# Editing a minibinder against a bacterial macro domain-containing protein

The target was a macro domain-containing protein from bacteria.

Target sequence: MSKISLINDSSVTQNVDAIVNAANNMLYAGGGVCGAIFSKAGYEELTKACKQYAVPLQDGQAVITPAFNIPNANYIIHAVGPNFNTKPNALKELYMAYYNSLKVLKEHNLTSISFPLISAGIFGGNLENPVATSTASCLNAYDTFTKENPYYDINVLLCAYSKLEFEEASQVFSRKLERKN

Starting minibinder: SKEAKKRQKELQKFYEKFLDESLKSIKNSRKRGRGFKSIFEWLDNLEDHAERLGDKKALKKLEKERKETEKDAQ

Structure prediction before any mutation:
Amino acid sequence: MSKISLINDSSVTQNVDAIVNAANNMLYAGGGVCGAIFSKAGYEELTKACKQYAVPLQDGQAVITPAFNIPNANYIIHAVGPNFNTKPNALKELYMAYYNSLKVLKEHNLTSISFPLISAGIFGGNLENPVATSTASCLNAYDTFTKENPYYDINVLLCAYSKLEFEEASQVFSRKLERKN
Amino acid sequence: SKEAKKRQKELQKFYEKFLDESLKSIKNSRKRGRGFKSIFEWLDNLEDHAERLGDKKALKKLEKERKETEKDAQ
């Protein structure tokens, strides 16, 4: 049976098959989760692996590399969330960043994944609540994927690093559970 | 070759667009008063990338944005 959990911790340090990088469309080292992943994996190794992909990637696209020096995961899935500072109407692409990451996970026969709150940091722009928006997009992608793949069980960790992010994401999780009841 | 030169010019334009969008995003985030740790980390990596390219114009822009971020983060 597939499972999704909300975690008040870094997505980068979870023991999973794949950790998700909140990637930019050039696959450059960035800030936050992206910066931490490049530092922990090894900047040179990861940069070289990312060059196999033709940039710029499209918003919503997800691609995979090894995790290199990251000891807790085998792979990094680089998910390109939209930058709401420049693309305010890109909710579909945010959903696709989550959904396409789950597709890539399955394509590589992997079953566990940790997500950051994609597009909820610097990319959140003028969204009223970027954390809530990203959490809802992840839950919707999970629901669609698990309905399409009822015999492919996955374990999804959605990670909200700060206490405030975790509290905001928790409200979305609680509302989701109420609707299922 | 001609194809390689064309691709290099395209990559230069993509880099310039990425830098402009990154600076806009950082400015918007610091004005909202949050994410300063992530902003400084992004600035560090953008500066490192600009240094590797020898892009002195980008480094000046990034230094200006860093100073504004430090002021806002007090």

All structures here were computed, and every effect on binding is a prediction that has not been checked by experiment.

## Glutamate 21 to lysine

Changing glutamate 21 to lysine, in the binder's first helix, made predicted affinity fall sharply. Glu21 had rested against Thr86 in a target loop. With the charge reversed, the mutant could not be placed reliably on the target, so there were no new contacts to interpret. The starting design remained the current lead.

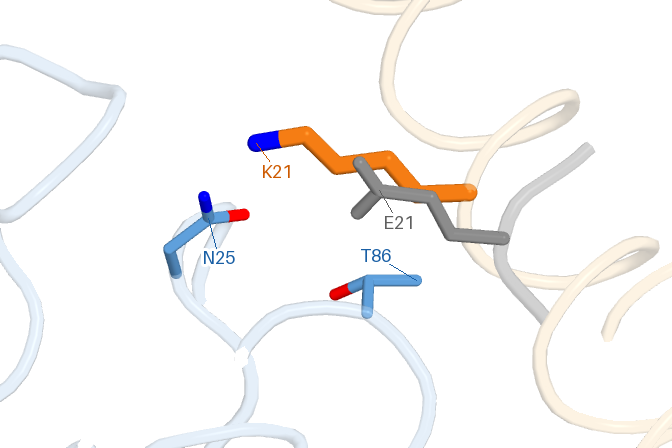
Glutamate 21 to lysine near target Asn25 and Thr86, with the old side chain in gray, the new one in orange and target residues in blue. These views use one predicted model apiece and draw its polar contacts as dashes; the description keeps to bonds found in a majority of the models.

## Tryptophan 42 to phenylalanine

Predicted affinity rose when the second helix was edited from tryptophan 42 to phenylalanine. Trp42 had lain across the target's Gly30, Gly31, Ile122 and Phe123, whereas Phe42 touched just Gly30 and Ile122. The contacts alone did not explain the gain, though a smaller ring may fit more easily between these loops. This mutant became the current lead.

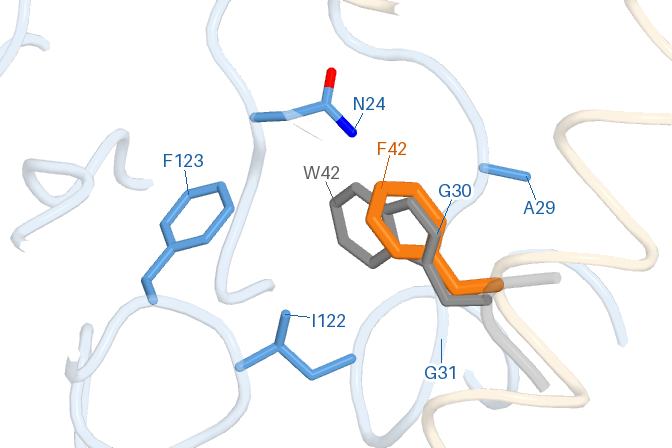
Tryptophan 42 to phenylalanine, with target Gly30, Gly31, Ile122 and Phe123.

## Phenylalanine 18 to threonine

The edit of phenylalanine 18 to threonine, in the first helix, brought a large fall in predicted affinity. The ring had covered the target's Asn24, Met26 and Tyr28. Threonine held on to Tyr28 and hydrogen-bonded to target Asn25, which apparently could not make up for the lost nonpolar surface. Elsewhere, binder Phe42 reached target Gly31, but binder Glu41 lost its hydrogen bond to the target's Gly32 backbone.

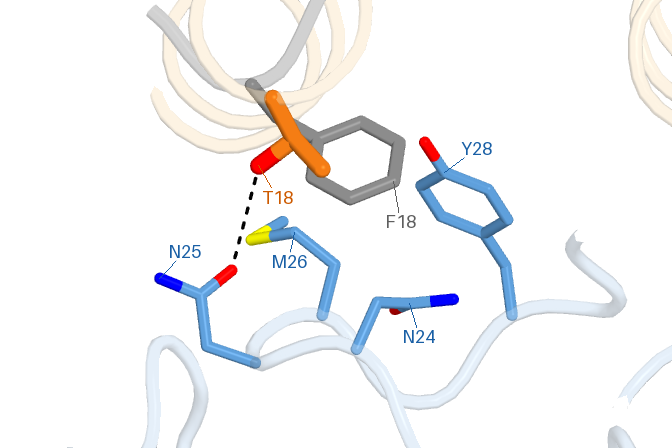
Phenylalanine 18 to threonine, with target Asn24, Asn25, Met26 and Tyr28.

## Arginine 32 to leucine

Switching arginine 32 to leucine, late in the first helix, left predicted affinity about level, and the edit was not kept. Arginine had hydrogen-bonded to the target's Gly125 backbone and Asn126, while leucine only grazed them. New contacts may have compensated: binder Asn28 bonded to Asn126, and binder Ser38 met target Ile122.

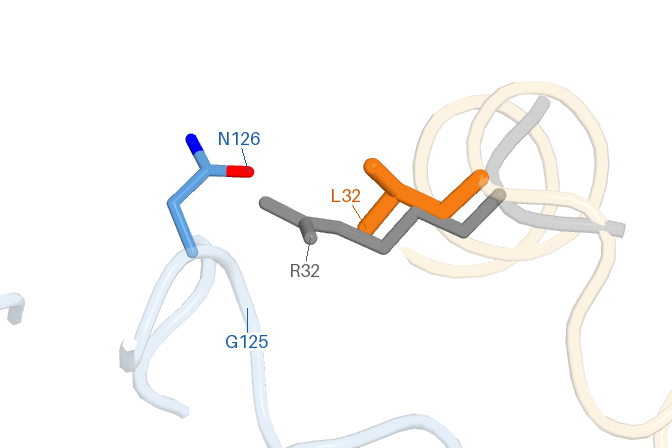
Arginine 32 to leucine beside target Gly125 and Asn126.

## Serine 29 to leucine

Predicted affinity hardly moved on changing serine 29 to leucine in the first helix. Serine had only brushed the target's Ile122, and leucine settled against it. However, binder Ile39 lost its own contact with Ile122, suggesting that one hydrophobic side chain had simply displaced another. The current lead kept its serine.

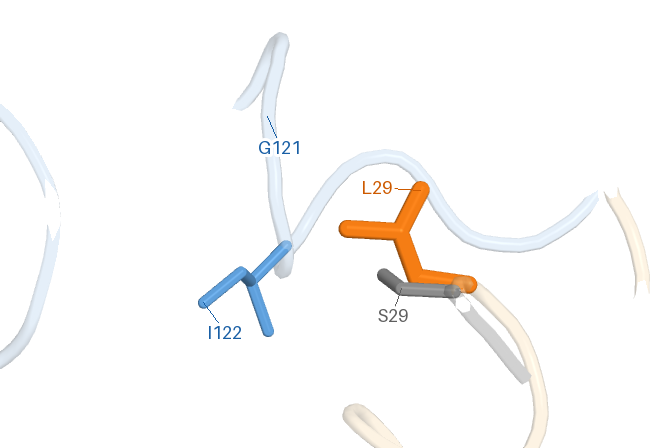
Serine 29 to leucine beside target Gly121 and Ile122.

## Phenylalanine 42 to methionine

With the edit of phenylalanine 42 to methionine, predicted affinity fell. Methionine still touched the target's Ile122, as binder Ser38 now did too, but it missed target Gly30. Glycine leaves its backbone exposed, and a flat ring probably covers that surface better than a flexible chain can.

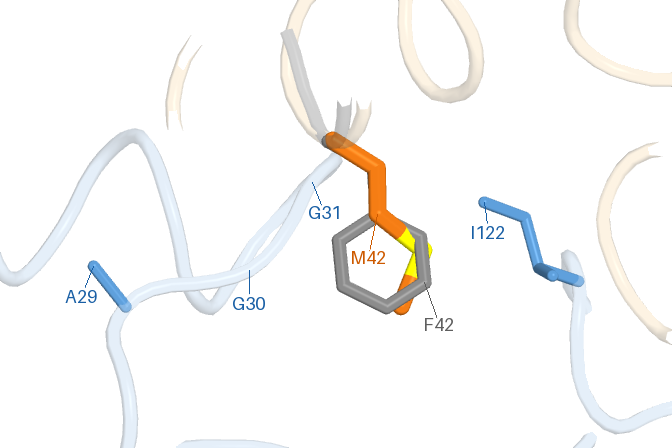
Phenylalanine 42 to methionine, with target Ala29, Gly30, Gly31 and Ile122.

## Phenylalanine 42 to lysine

Taking phenylalanine 42 to lysine gave essentially unchanged predicted affinity. The binder, however, docked differently. Lys42 was away from the target's Gly30 and Ile122, lying against Pro71 and hydrogen-bonding to the backbone of Phe68, Ile70 and Ala73. The tie therefore did not show that lysine suited the original site, and Phe42 stayed.

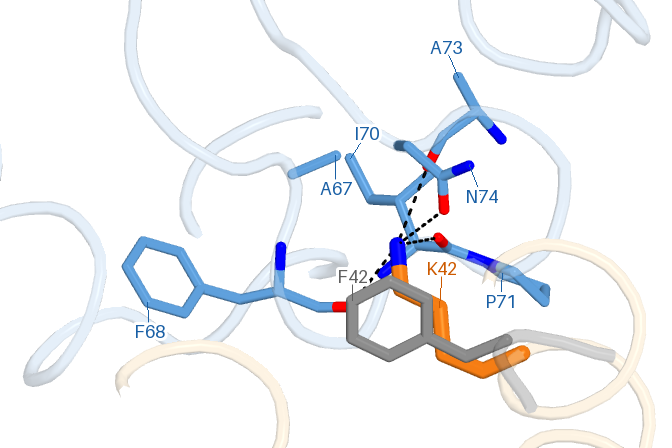
Phenylalanine 42 to lysine near target Phe68, Ile70, Pro71 and Ala73, with the old binder laid onto the new pose.

## Arginine 34 to glutamate

Predicted affinity fell steeply after the edit of arginine 34 to glutamate, in the loop between the binder's helices. Arg34 had made only glancing contact with the target's Gly125 and Pro130. The mutant took a different pose, with Glu34 close to the like-charged target Glu93. Charge may have mattered, although the old contacts offered little explanation for so large a loss.

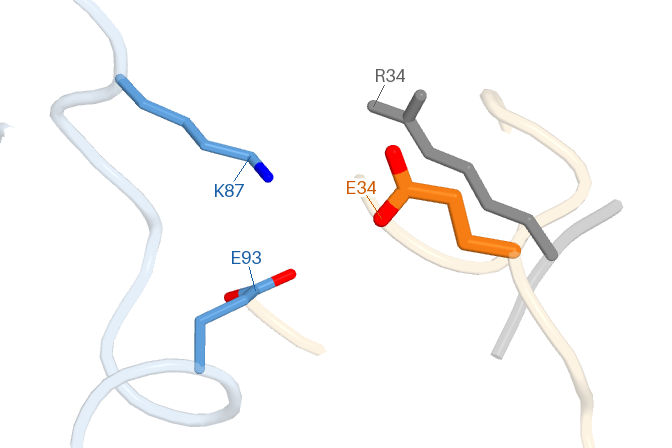
Arginine 34 to glutamate near target Lys87 and Glu93, with the old binder laid onto the new pose.

## Phenylalanine 18 to tryptophan

Enlarging phenylalanine 18 to tryptophan caused predicted affinity to fall. The bigger ring met the same target residues, Asn24, Met26 and Tyr28, and binder Phe42 added a contact with target Gly31. Nothing there accounted for the decline, but the patch may accommodate phenylalanine's shape more comfortably.

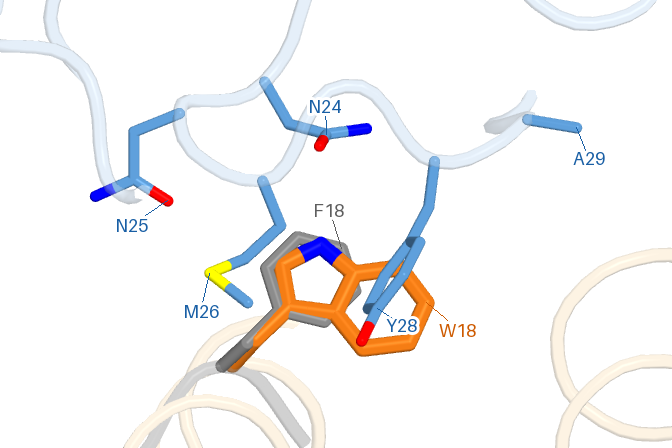
Phenylalanine 18 to tryptophan, with target Asn24, Met26 and Tyr28.

## Phenylalanine 18 to leucine

A steep fall in predicted affinity followed the change of phenylalanine 18 to leucine. The model no longer found a dependable docking arrangement, so hydrophobic character alone seemed insufficient against the target's Asn24, Met26 and Tyr28. With threonine also far behind and tryptophan less so, this position appeared to favor an aromatic ring of moderate size.

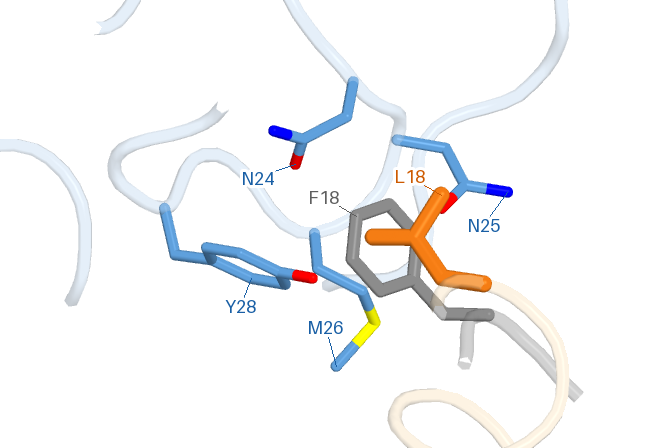
Phenylalanine 18 to leucine, with target Asn24, Asn25, Met26 and Tyr28.

## Glutamate 21 to leucine

The mutant taking glutamate 21 to leucine saw predicted affinity fall a long way. Glutamate had leaned on the target's Thr86, which leucine scarcely reached. Since both a positive and a nonpolar replacement fared badly, glutamate's charge or shape probably mattered, though its modest contact did not reveal how.

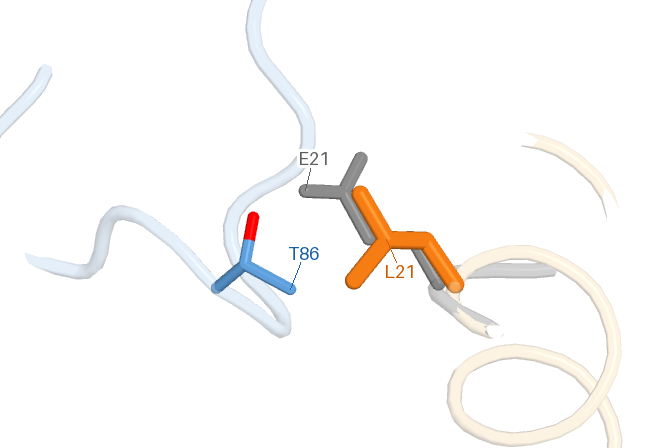
Glutamate 21 to leucine beside target Thr86.

## Serine 25 to leucine

On changing serine 25 to leucine in the first helix, predicted affinity fell heavily. Ser25 had nestled against the target's Asn85 and hydrogen-bonded to both it and Asn83. The mutant had no trustworthy placement. Leucine lacks the hydroxyl and is much bulkier, so lost bonds, crowding or both could have been responsible.

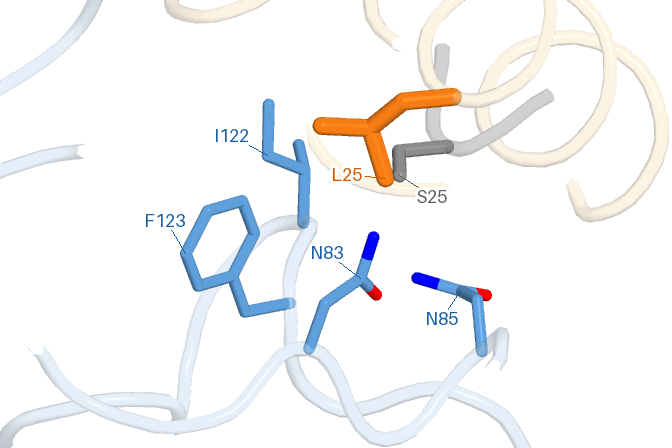
Serine 25 to leucine, with target Asn83, Asn85, Ile122 and Phe123.

## Glycine 35 to tyrosine

Changing glycine 35 to tyrosine in the binder's loop made predicted affinity rise. Glycine had held no lasting contact with the target. Tyrosine lay against target Gly121 and Glu165 and hydrogen-bonded to the latter, a good use of a ring tipped with a hydroxyl.

Its neighbors gained as well. Binder Ser29 closed onto target Ile122, while binder Arg34 met target Leu164 and formed a salt bridge with Glu168. The tyrosine seemed to anchor the loop against the target helix bearing Glu165. This mutant, carrying Phe42 and Tyr35, became the current lead.

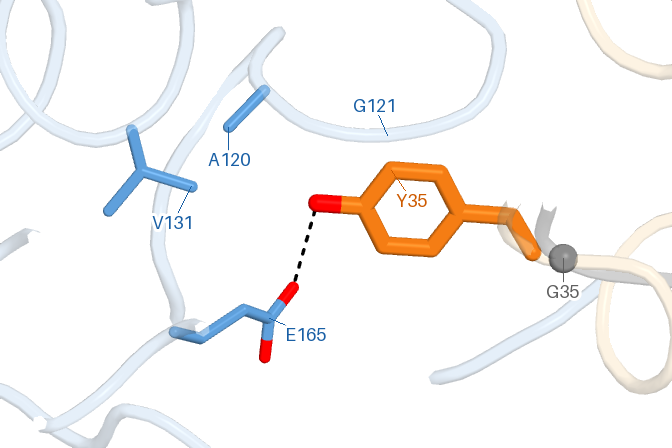
Glycine 35 to tyrosine, with target Ala120, Gly121, Val131 and Glu165.

## Phenylalanine 42 to aspartate

Predicted affinity fell with the edit of phenylalanine 42 to aspartate. Asp42 hydrogen-bonded to the target's Gly31 backbone but gave up the ring's contacts with Gly30 and Ile122. Binder Tyr35 gained a bond to the target's Ala120 backbone while no longer resting on Glu165. Binder Asn45 moved against Gly30, and binder Arg52 lost its salt bridge to target Glu44. The new polar contacts seemed a poor exchange for the ring.

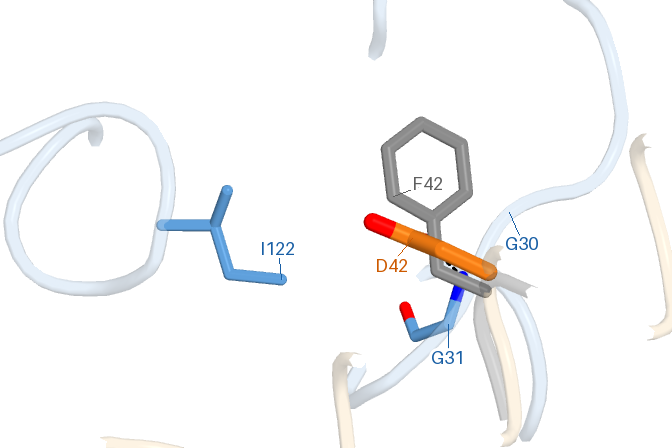
Phenylalanine 42 to aspartate, with target Gly30, Gly31 and Ile122.

## Glutamate 41 to glutamine

Neutralizing glutamate 41 to glutamine, in the second helix, made little difference to predicted affinity. Glutamine preserved the hydrogen bond to the target's Gly32 backbone and also touched the target's Gly31 and Gly35. Either side chain can accept a hydrogen bond, so the charge appeared dispensable. The current lead retained Glu41.

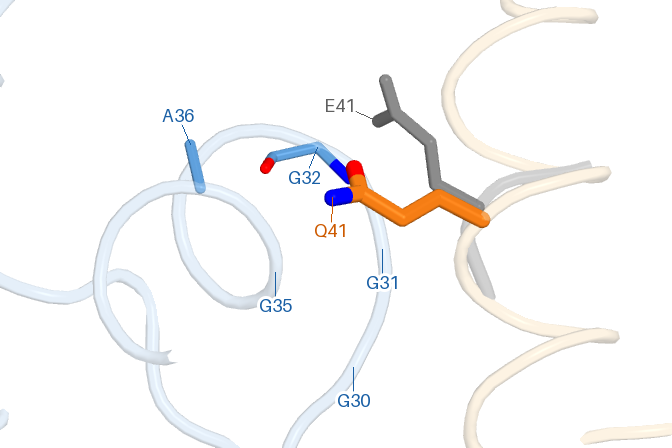
Glutamate 41 to glutamine, with target Gly31, Gly32 and Gly35.

## Isoleucine 39 to glutamate

The change of isoleucine 39 to glutamate, also in the second helix, produced a large fall in predicted affinity. Ile39 had made a hydrophobic contact with the target's Ile122. The mutant docked another way, with Glu39 forming a salt bridge to target Lys92. A carboxylate was probably too costly to bury against Ile122.

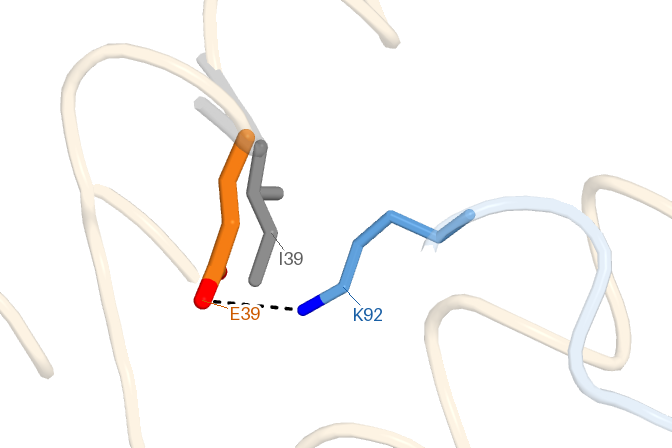
Isoleucine 39 to glutamate near target Lys92, with the old binder laid onto the new pose.

## Serine 29 to glutamate

For serine 29 to glutamate, predicted affinity fell sharply. In the current lead, Ser29 sat against the target's Ile122, whereas the mutant's position on the target was uncertain. Leucine had been tolerated here in an earlier lead, so charge beside this nonpolar residue was a likelier problem than size.

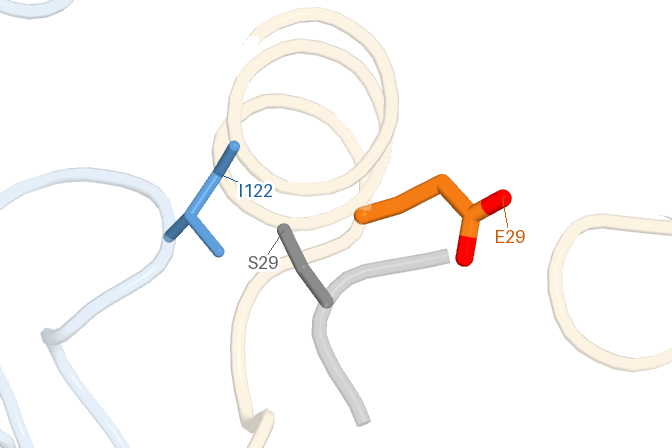
Serine 29 to glutamate beside target Ile122, with the mutant laid onto the earlier design's pose.

## The final design

The best design combined tryptophan 42 to phenylalanine with glycine 35 to tyrosine. Its predicted affinity was far above that of the starting design, and its interface was modeled with confidence.

Final sequence: SKEAKKRQKELQKFYEKFLDESLKSIKNSRKRGRYFKSIFEFLDNLEDHAERLGDKKALKKLEKERKETEKDAQ

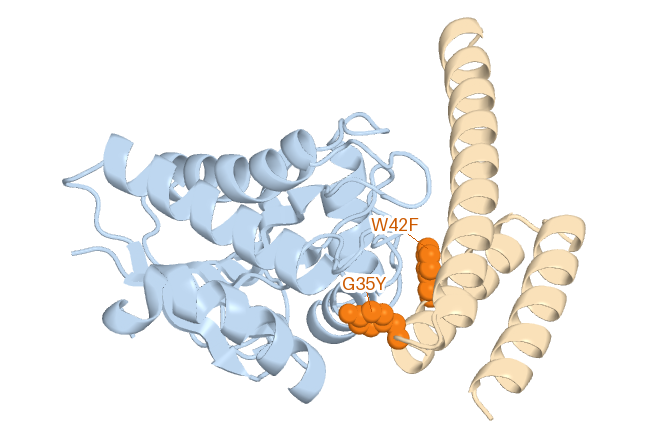
The whole final complex, with the target in pale blue, the binder in pale orange and the side chains that differ from the start as orange spheres.

## What this target wants from a binder

The predictions favored aromatic rings at three binder positions: phenylalanine at 18 against the target's Asn24, Met26 and Tyr28, phenylalanine at 42 between Gly30 and Ile122, and tyrosine at 35 against Gly121 and Glu165. Tryptophan did less well at both phenylalanine sites, as did every nonaromatic replacement apart from Lys42, which tied in a different pose.

Around target Ile122, the models preferred uncharged partners, with isoleucine at binder position 39 and serine or leucine at 29. Along the target's Asn83 to Thr86 loop, they favored a small hydrogen-bonding serine at binder position 25 and glutamate at 21. Arginine suited position 34, where it ultimately paired with target Glu168. Position 41 accepted glutamate or glutamine, and 32 tolerated leucine. Binder Arg7, Phe14, Lys24, Asn28, Ser38, Asn45, His49 and Arg52 also made contacts but were never varied.

The predictions argued most strongly against removing the ring at 18, replacing Glu21, putting a bulky nonpolar group at 25, or introducing glutamate at 29, 34 or 39.